Researcher: An arginine on a strand of Loigolactobacillus thioredoxin meets both CDR1 and CDR3 of our starting nanobody.

The target sequence is: MAVNSKATNFFSLIQQEWVLVDFWAAWCTPCQKTTPILLACEKEIPAVHVVRVNVDEEPTIAEKCQVQGLPTLMIFHNGKPVRRVAGYQPKERVRAALADLNVF

The starting binder is: QVQLVESGGGVVQPGRSLRLSCAASGFISSLLYMGWYRQAPGKQRELVASIELLFGWTNYADSVKGRFTISRDNSKNTMYLQMNSLKPEDTAVYYCATGSGVGPAYYEYWGQGTQVTVSS

A model of the two together, with the target as the first chain:
């Protein structure tokens, strides 16, 4: 199950081996399609963890990660950002990015 | 449009130093990494050094660790490669590159290259 991040735990949550960070907002219609895709990847790939960040509730996290458009997916490996993906991506593209990084 | 312009290449004797500069313009928010690649004649391009743009993590090829240092001046959008203790095997065209992630497919923008020649 995806974990909604707060400013107090975001930097601890990204220390897991593979983290997909879902930056979203309530006004972002395509963001609604992103969450089920990321949850499916988390279920199918045991090393993957999903962290969701509402940019209106956590503007400091969004600013630190330089998020300027939604949806934005960032992939972290052991606390280090390794990929930024702007815009909606179908599941096949998310899985391809993970395969390229040798996550599975 | 992102544009990268390298400078600082040249011909030097073994053991000497050079400093490469990469001036970036047209910076866009999708960028996550900047780095230096090099390509010697008949060889594939290889990553020499990289710097991650949010938190400053650096990475180096094993062949240059301890000799080369990557750095960035955020106020000028300029990246540097300090190359110390140069060896003939460092001879190559050096390219500045930037992009959205690790791995060569995710460096979407490249400079023209600057030649570094290390010979006696």
């Amino acid at each position: 199950m995806a974990v909604n991040s707060k400013a107090t735990n975001f930097f601890s949550l990204i220390q897991q081996e593979w983290v997909l960070v879902d930056f979203w907002a309530a006004w972002c219609t395509p963001c609604q399609k992103t969450t089920p895709i990321l949850l499916a990847c988390e279920k199918e790939i045991p090393a993957v963890h999903v962290v969701r960040v509402n940019v209106d509730e956590e503007p400091t996290i969004a600013e630190k990660c330089q998020v300027q458009g939604l949806p934005t997916l960032m992939i972290f490996h052991n606390g280090k950002p390794v990929r930024r993906v702007a815009g909606y991506q179908p599941k096949e593209r998310v899985r391809a990015a993970l395969a390229d990084l040798n996550v599975f | 449009q992102v544009q990268l312009v390298e400078s600082g290449g040249g011909v030097v004797q073994p053991g000497r130093s050079l400093r490469l500069s990469c001036a970036a313009s047209g910076f866009i928010s999708s960028l996550l990494y900047m780095g230096w690649y090099r390509q010697a004649p008949g060889k594939q391009r290889e990553l020499v050094a990289s710097i991650e743009l949010l938190f400053g993590w650096t990475n180096y090829a094993d062949s240059v660790k301890g000799r080369f240092t990557i750095s960035r001046d955020n106020s000028k959008n300029t990246m540097y490669l300090q190359m110390n203790s140069l060896k003939p095997e460092d001879t190559a065209v050096y390219y500045c590159a930037t992009g959205s992630g690790v791995g060569p497919a995710y460096y979407e923008y490249w400079g023209q290259g600057t030649q570094v020649t290390v010979s006696s």

Modeller: That is the target's Arg83. Every structure and binding effect here is computed rather than measured. Numbering is sequential along each chain, without an antibody scheme.

Researcher: Binder Ser29, in CDR1, rests against target Gln68 and has a backbone hydrogen bond to Arg84. How would Ser29→Asp fare against the start?

Modeller: Likely on par, so the start remains the incumbent. Aspartate keeps the Gln68 contact but loses the bond, which seems dispensable.

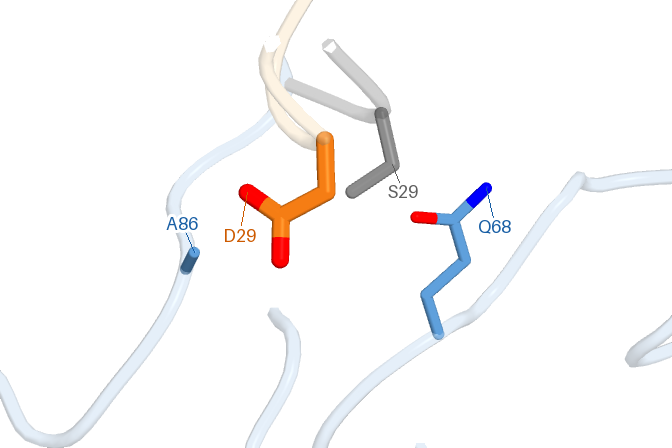
Ser29→Asp, with the old side chain gray, the new one orange, and target Gln68 and Ala86 blue. The close-ups each come from a single predicted structure, whose polar contacts are dashed; the description keeps to bonds found in a majority of the models.

Researcher: CDR1's Leu32 lies against target Pro81, Val82 and Arg83. Is Leu32→Arg deleterious?

Modeller: Yes, severely so in the prediction. No reliable pose emerges; a long, charged side chain probably cannot replace leucine's nonpolar fit along the strand.

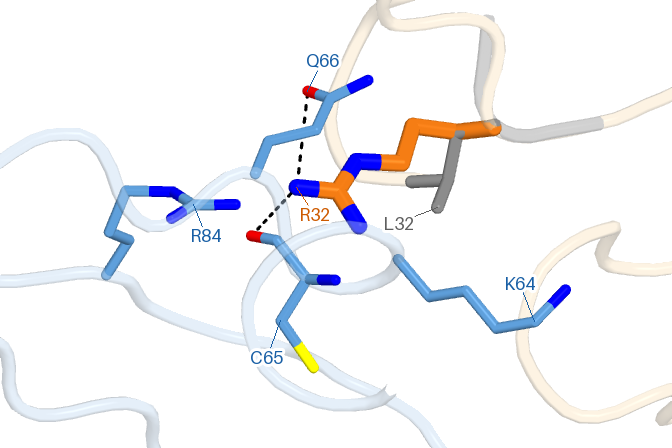
Leu32→Arg, with the old binder laid onto the new pose, near target Lys64, Cys65, Gln66 and Arg84.

Researcher: CDR1's Tyr33 hydrogen-bonds to the backbone of target Pro81. Is Tyr33→Ser likely to be harmful?

Modeller: No, likely neutral, and the incumbent stays. Serine makes no lasting contact, while binder Ser29 loses its Arg84 bond and Val102 its packing against target Val82. Apparently the ring is not essential here.

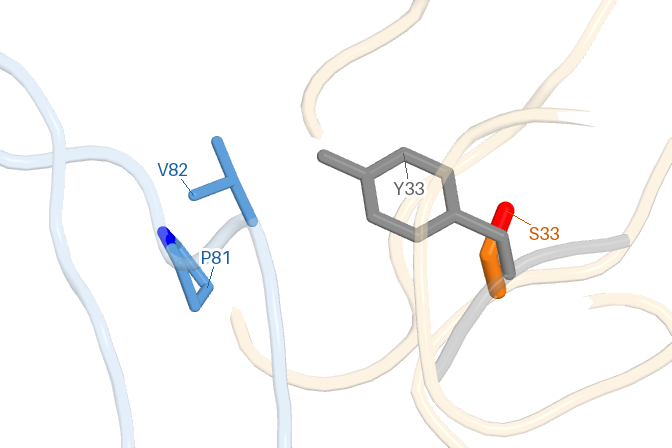
Tyr33→Ser beside target Pro81 and Val82.

Researcher: CDR2's Leu54 touches target Cys65, Gln66 and Met74. Were the binder to carry Leu54→Ile, how would it fare?

Modeller: Likely better, making this variant the incumbent. Isoleucine touches the same residues, so the gain may reflect shape, with its branch closer to the backbone.

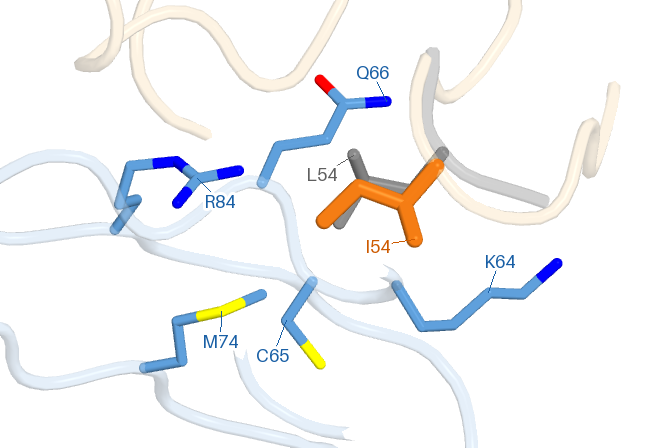
Leu54→Ile among target Cys65, Gln66 and Met74.

Researcher: CDR2's Leu53 has a backbone hydrogen bond to target Gln66. Is Leu53→Ile deleterious?

Modeller: No, it is predicted to be neutral, and is not kept. Isoleucine only grazes Gln66 and binder Ser29 loses its Arg84 bond, at no evident cost.

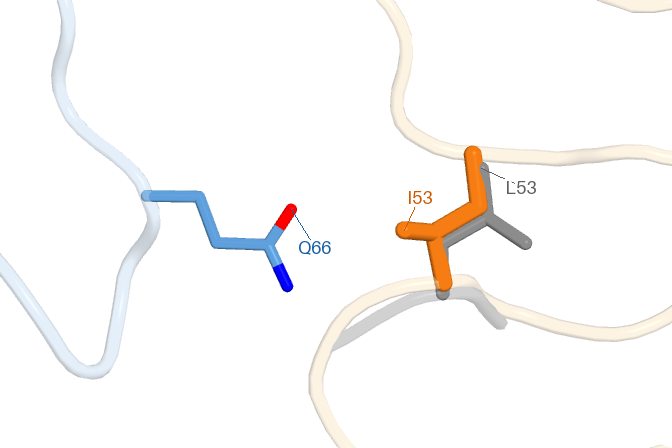
Leu53→Ile beside target Gln66.

Researcher: CDR2's Glu52 sits against target Pro81. Is Glu52→Tyr likely to hurt?

Modeller: Yes, likely very harmful. The binder can no longer be placed with confidence, perhaps because the ring is too bulky for this spot.

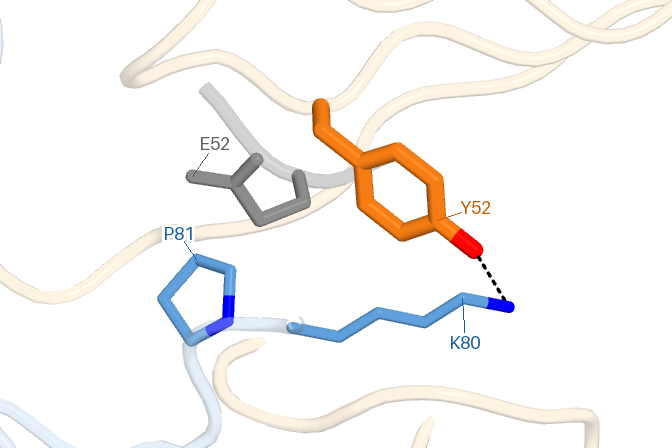
Glu52→Tyr near target Lys80 and Pro81.

Researcher: Back at binder Ser29, with its contacts to target Gln68 and Arg84, how would Ser29→Thr compare?

Modeller: Likely level with the incumbent, which stays. Threonine just brushes Gln68, and binder Leu32 loses contact with Arg84. Neither change seems to matter much.

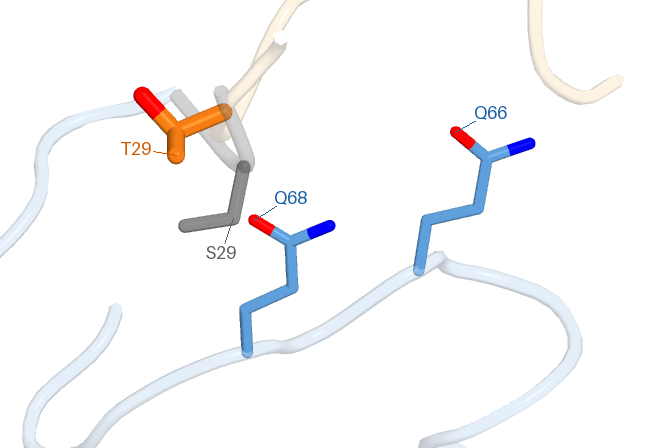
Ser29→Thr near target Gln66 and Gln68.

Researcher: Is Ser29→Glu, replacing that same serine beside target Gln68 and Arg84, deleterious?

Modeller: No, it is modelled as neutral, so serine remains. Glutamate keeps both contacts and hydrogen-bonds to the backbone of target Gln68 and Gly69, while binder Tyr106 reaches target Asp100. The cost of taking a carboxylate out of water may cancel those gains.

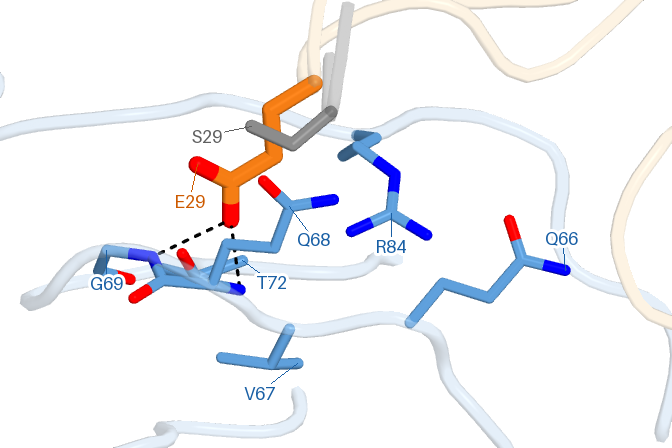
Ser29→Glu near target Gln68, Gly69 and Arg84.

Researcher: Binder Ile54 contacts target Cys65, Gln66 and Met74. Is Ile54→Ala likely to be harmful?

Modeller: No, likely beneficial, and it becomes the incumbent. Alanine gives up only Met74. Binder Phe55 now meets Cys65, and Tyr106 packs against and hydrogen-bonds to target Asp100, though binder Ser29 and Val102 lose backbone bonds to Arg84 and Arg83, respectively. As with isoleucine, a more compact residue may let the loop settle better.

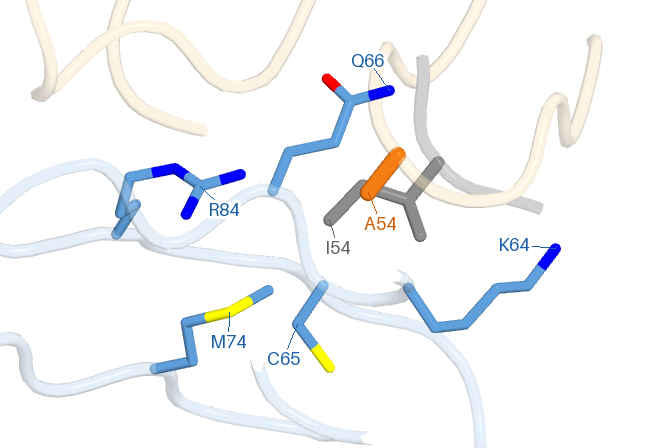
Ile54→Ala among target Cys65, Gln66 and Met74.

Researcher: CDR1's Leu31 makes a backbone hydrogen bond to target Arg84. How would Leu31→Ile fare?

Modeller: Likely worse than the incumbent. That bond persists, binder Ala54 trades its Gln66 contact for a backbone bond to target Lys64, and Phe55 reaches target Ile14. These contacts do not clearly explain the decline.

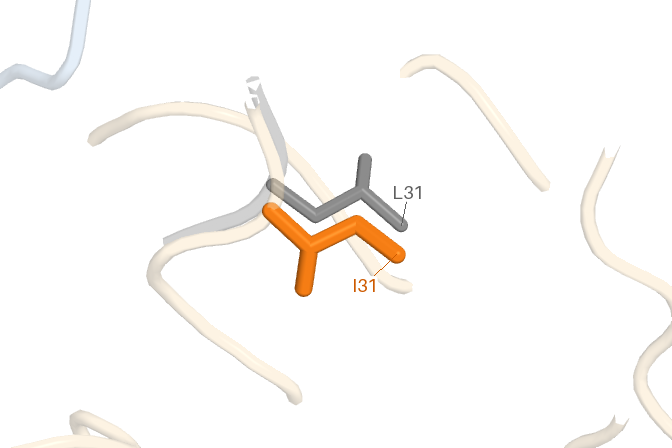
Leu31→Ile, with no target residue close enough to draw.

Researcher: CDR1's Ser30 lightly touches target Arg84 and Ala86. Is Ser30→Asn deleterious?

Modeller: Yes, it is predicted to be. Asparagine leans on Ala86 alone, and its larger amide may fit this edge poorly.

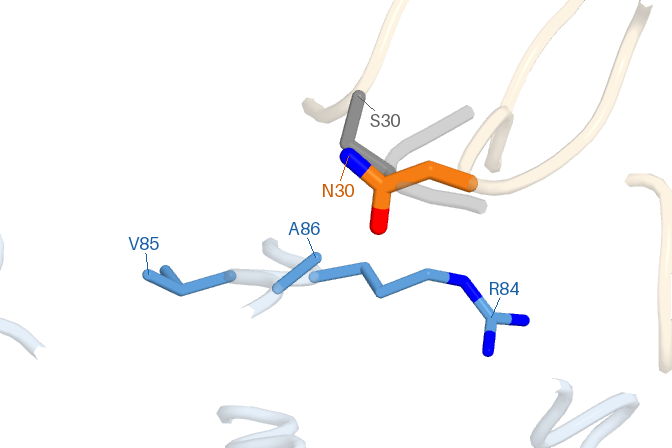
Ser30→Asn beside target Arg84, Val85 and Ala86.

Researcher: Binder Leu53 still has its backbone bond to target Gln66. With Ala54 next door, is Leu53→Ile likely to be harmful?

Modeller: Yes, likely very harmful. The bond survives, so the contacts offer no explanation. Since this mutation is neutral beside Ile54, its effect appears to depend on its neighbour.

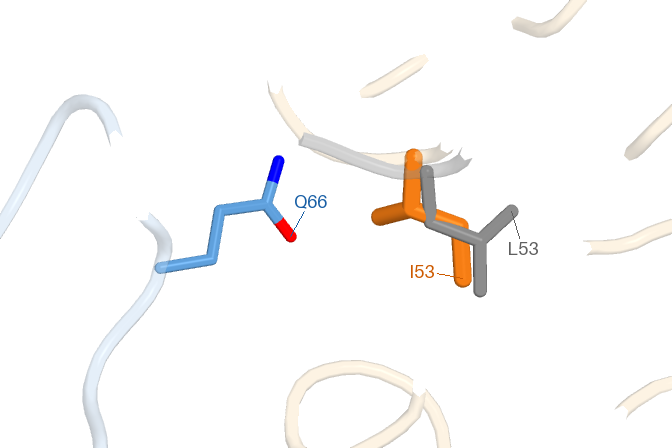
Leu53→Ile next to target Gln66.

Researcher: CDR2's Trp57 lies against target Lys80. How would a variant with Trp57→Glu fare?

Modeller: Likely worse. Glutamate keeps the contact and forms a salt bridge with Lys80, but binder Leu53 loses its Gln66 bond. The charge pair probably cannot replace a broad ring against lysine's hydrocarbon stem.

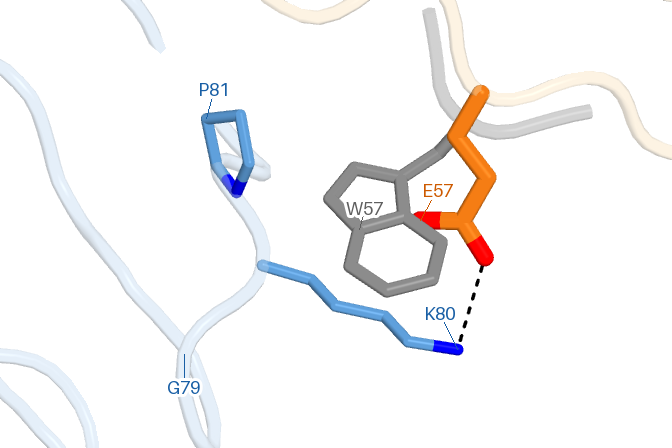
Trp57→Glu near target Gly79, Lys80 and Pro81.

Researcher: CDR3's Gly103 has no consistent contact with the target. Is Gly103→Leu deleterious?

Modeller: No, it is predicted to be advantageous, and joins Ala54 in the incumbent. Leucine nestles against the target helix at Asp100 and Leu101, and this added nonpolar contact plausibly explains the gain. Binder Tyr106 lets go of Asp100, while binder Tyr33 gains packing against Val82 and binder Ser100 a hydrogen bond to Arg83.

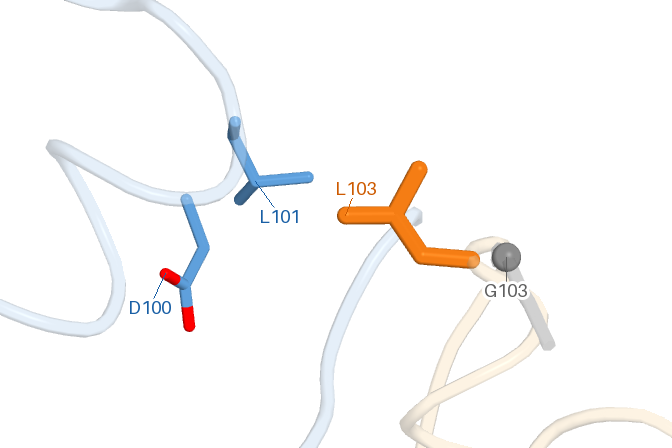
Gly103→Leu beside target Asp100 and Leu101.

Researcher: Binder Tyr33 now touches target Val82 as well as bonding to Pro81. Is Tyr33→Trp likely to do harm?

Modeller: Yes, likely a great deal, leaving no trustworthy pose. Given the earlier tolerance of serine, excess bulk is a likelier cause than the missing hydrogen bond.

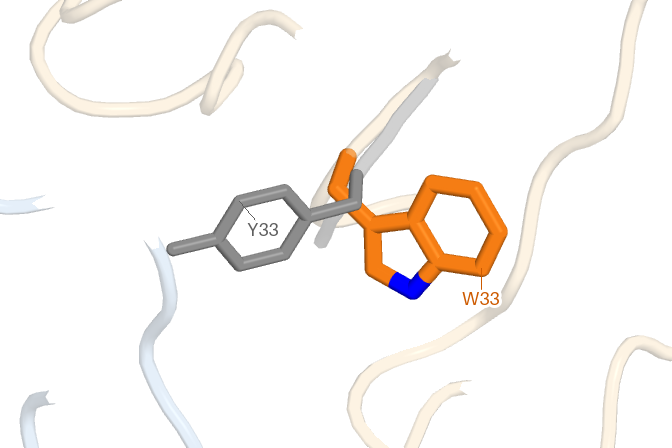
Tyr33→Trp, with the old binder laid onto the new pose and no target residue near enough to draw.

Researcher: CDR3's Gly101 skims target Val82 and Arg83. Were the binder to carry Gly101→Leu, how would it fare?

Modeller: Likely far worse, and its placement becomes uncertain. The flanking binder residues, Ser100 and Val102, pair backbone to backbone with the target strand, and a large side chain between them may disrupt that pairing.

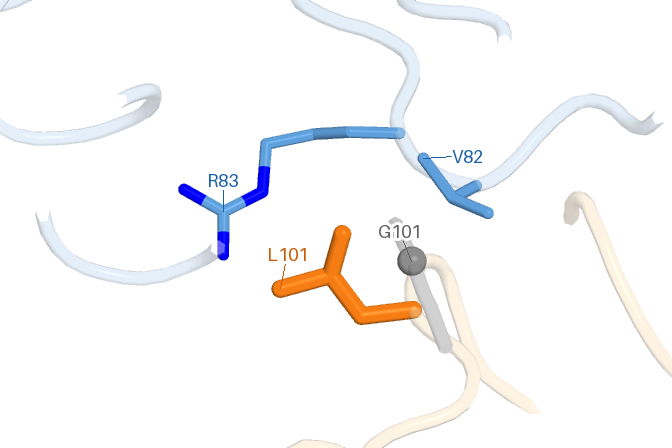
Gly101→Leu near target Val82 and Arg83.

Researcher: Binder Trp57 still rests on target Lys80. With Leu103 present, is Trp57→Glu deleterious?

Modeller: Yes, strongly so in the prediction. The binder shifts, glutamate finds no stable partner, and binder Ala54 loses target Gln66. This suggests that the tryptophan helps hold CDR2 in place.

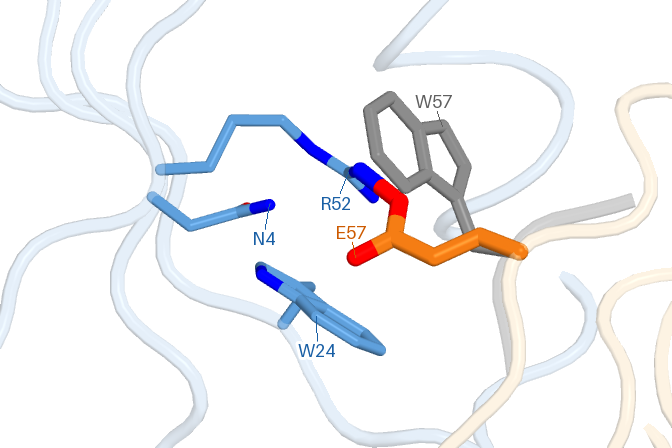
Trp57→Glu, with the old binder laid onto the new pose, near target Asn4, Trp24 and Arg52.

Researcher: Which variant is best overall?

Modeller: The one carrying Leu54→Ala and Gly103→Leu. It is predicted to bind far better than the start, with a confidently modelled interface.

Its sequence is: QVQLVESGGGVVQPGRSLRLSCAASGFISSLLYMGWYRQAPGKQRELVASIELAFGWTNYADSVKGRFTISRDNSKNTMYLQMNSLKPEDTAVYYCATGSGVLPAYYEYWGQGTQVTVSS

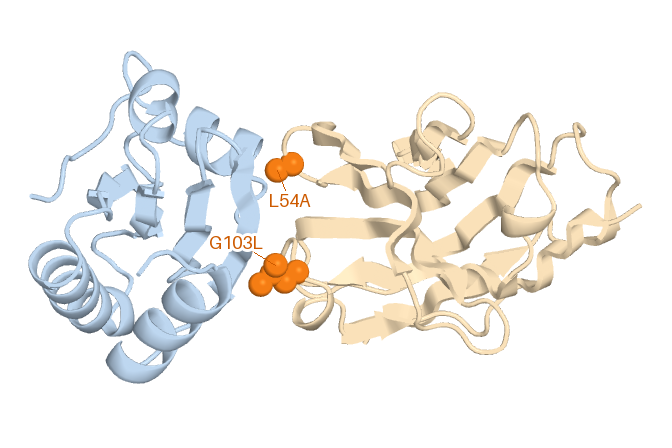
The whole final complex, with the target pale blue, the binder pale orange, and the side chains that differ from the start as orange spheres.

Researcher: What does this target want from a binder?

Modeller: The predictions favor a close fit along the target strand from Lys80 to Arg84. Binder Ser100 and Val102 pair with its backbone, Leu32 lays a nonpolar side chain along it, Tyr106 engages Arg83, and Trp57 covers Lys80. To one side, a small residue at binder position 54 is favored, beside an aromatic Phe55 that contacts target Phe11, Lys64, Cys65, Phe76 and Pro81. To the other, leucine at position 103 reaches the helix bearing target Asp100 and Leu101.

On the binder, they also favor keeping Ser30, Leu31 and, beside Ala54, Leu53. They disfavor arginine at 32, added bulk at 33, 52 or 101, and trading Trp57 for an acid, even with a lysine opposite. Position 29 accepts several polar side chains, but extra hydrogen bonds there bring no predicted gain.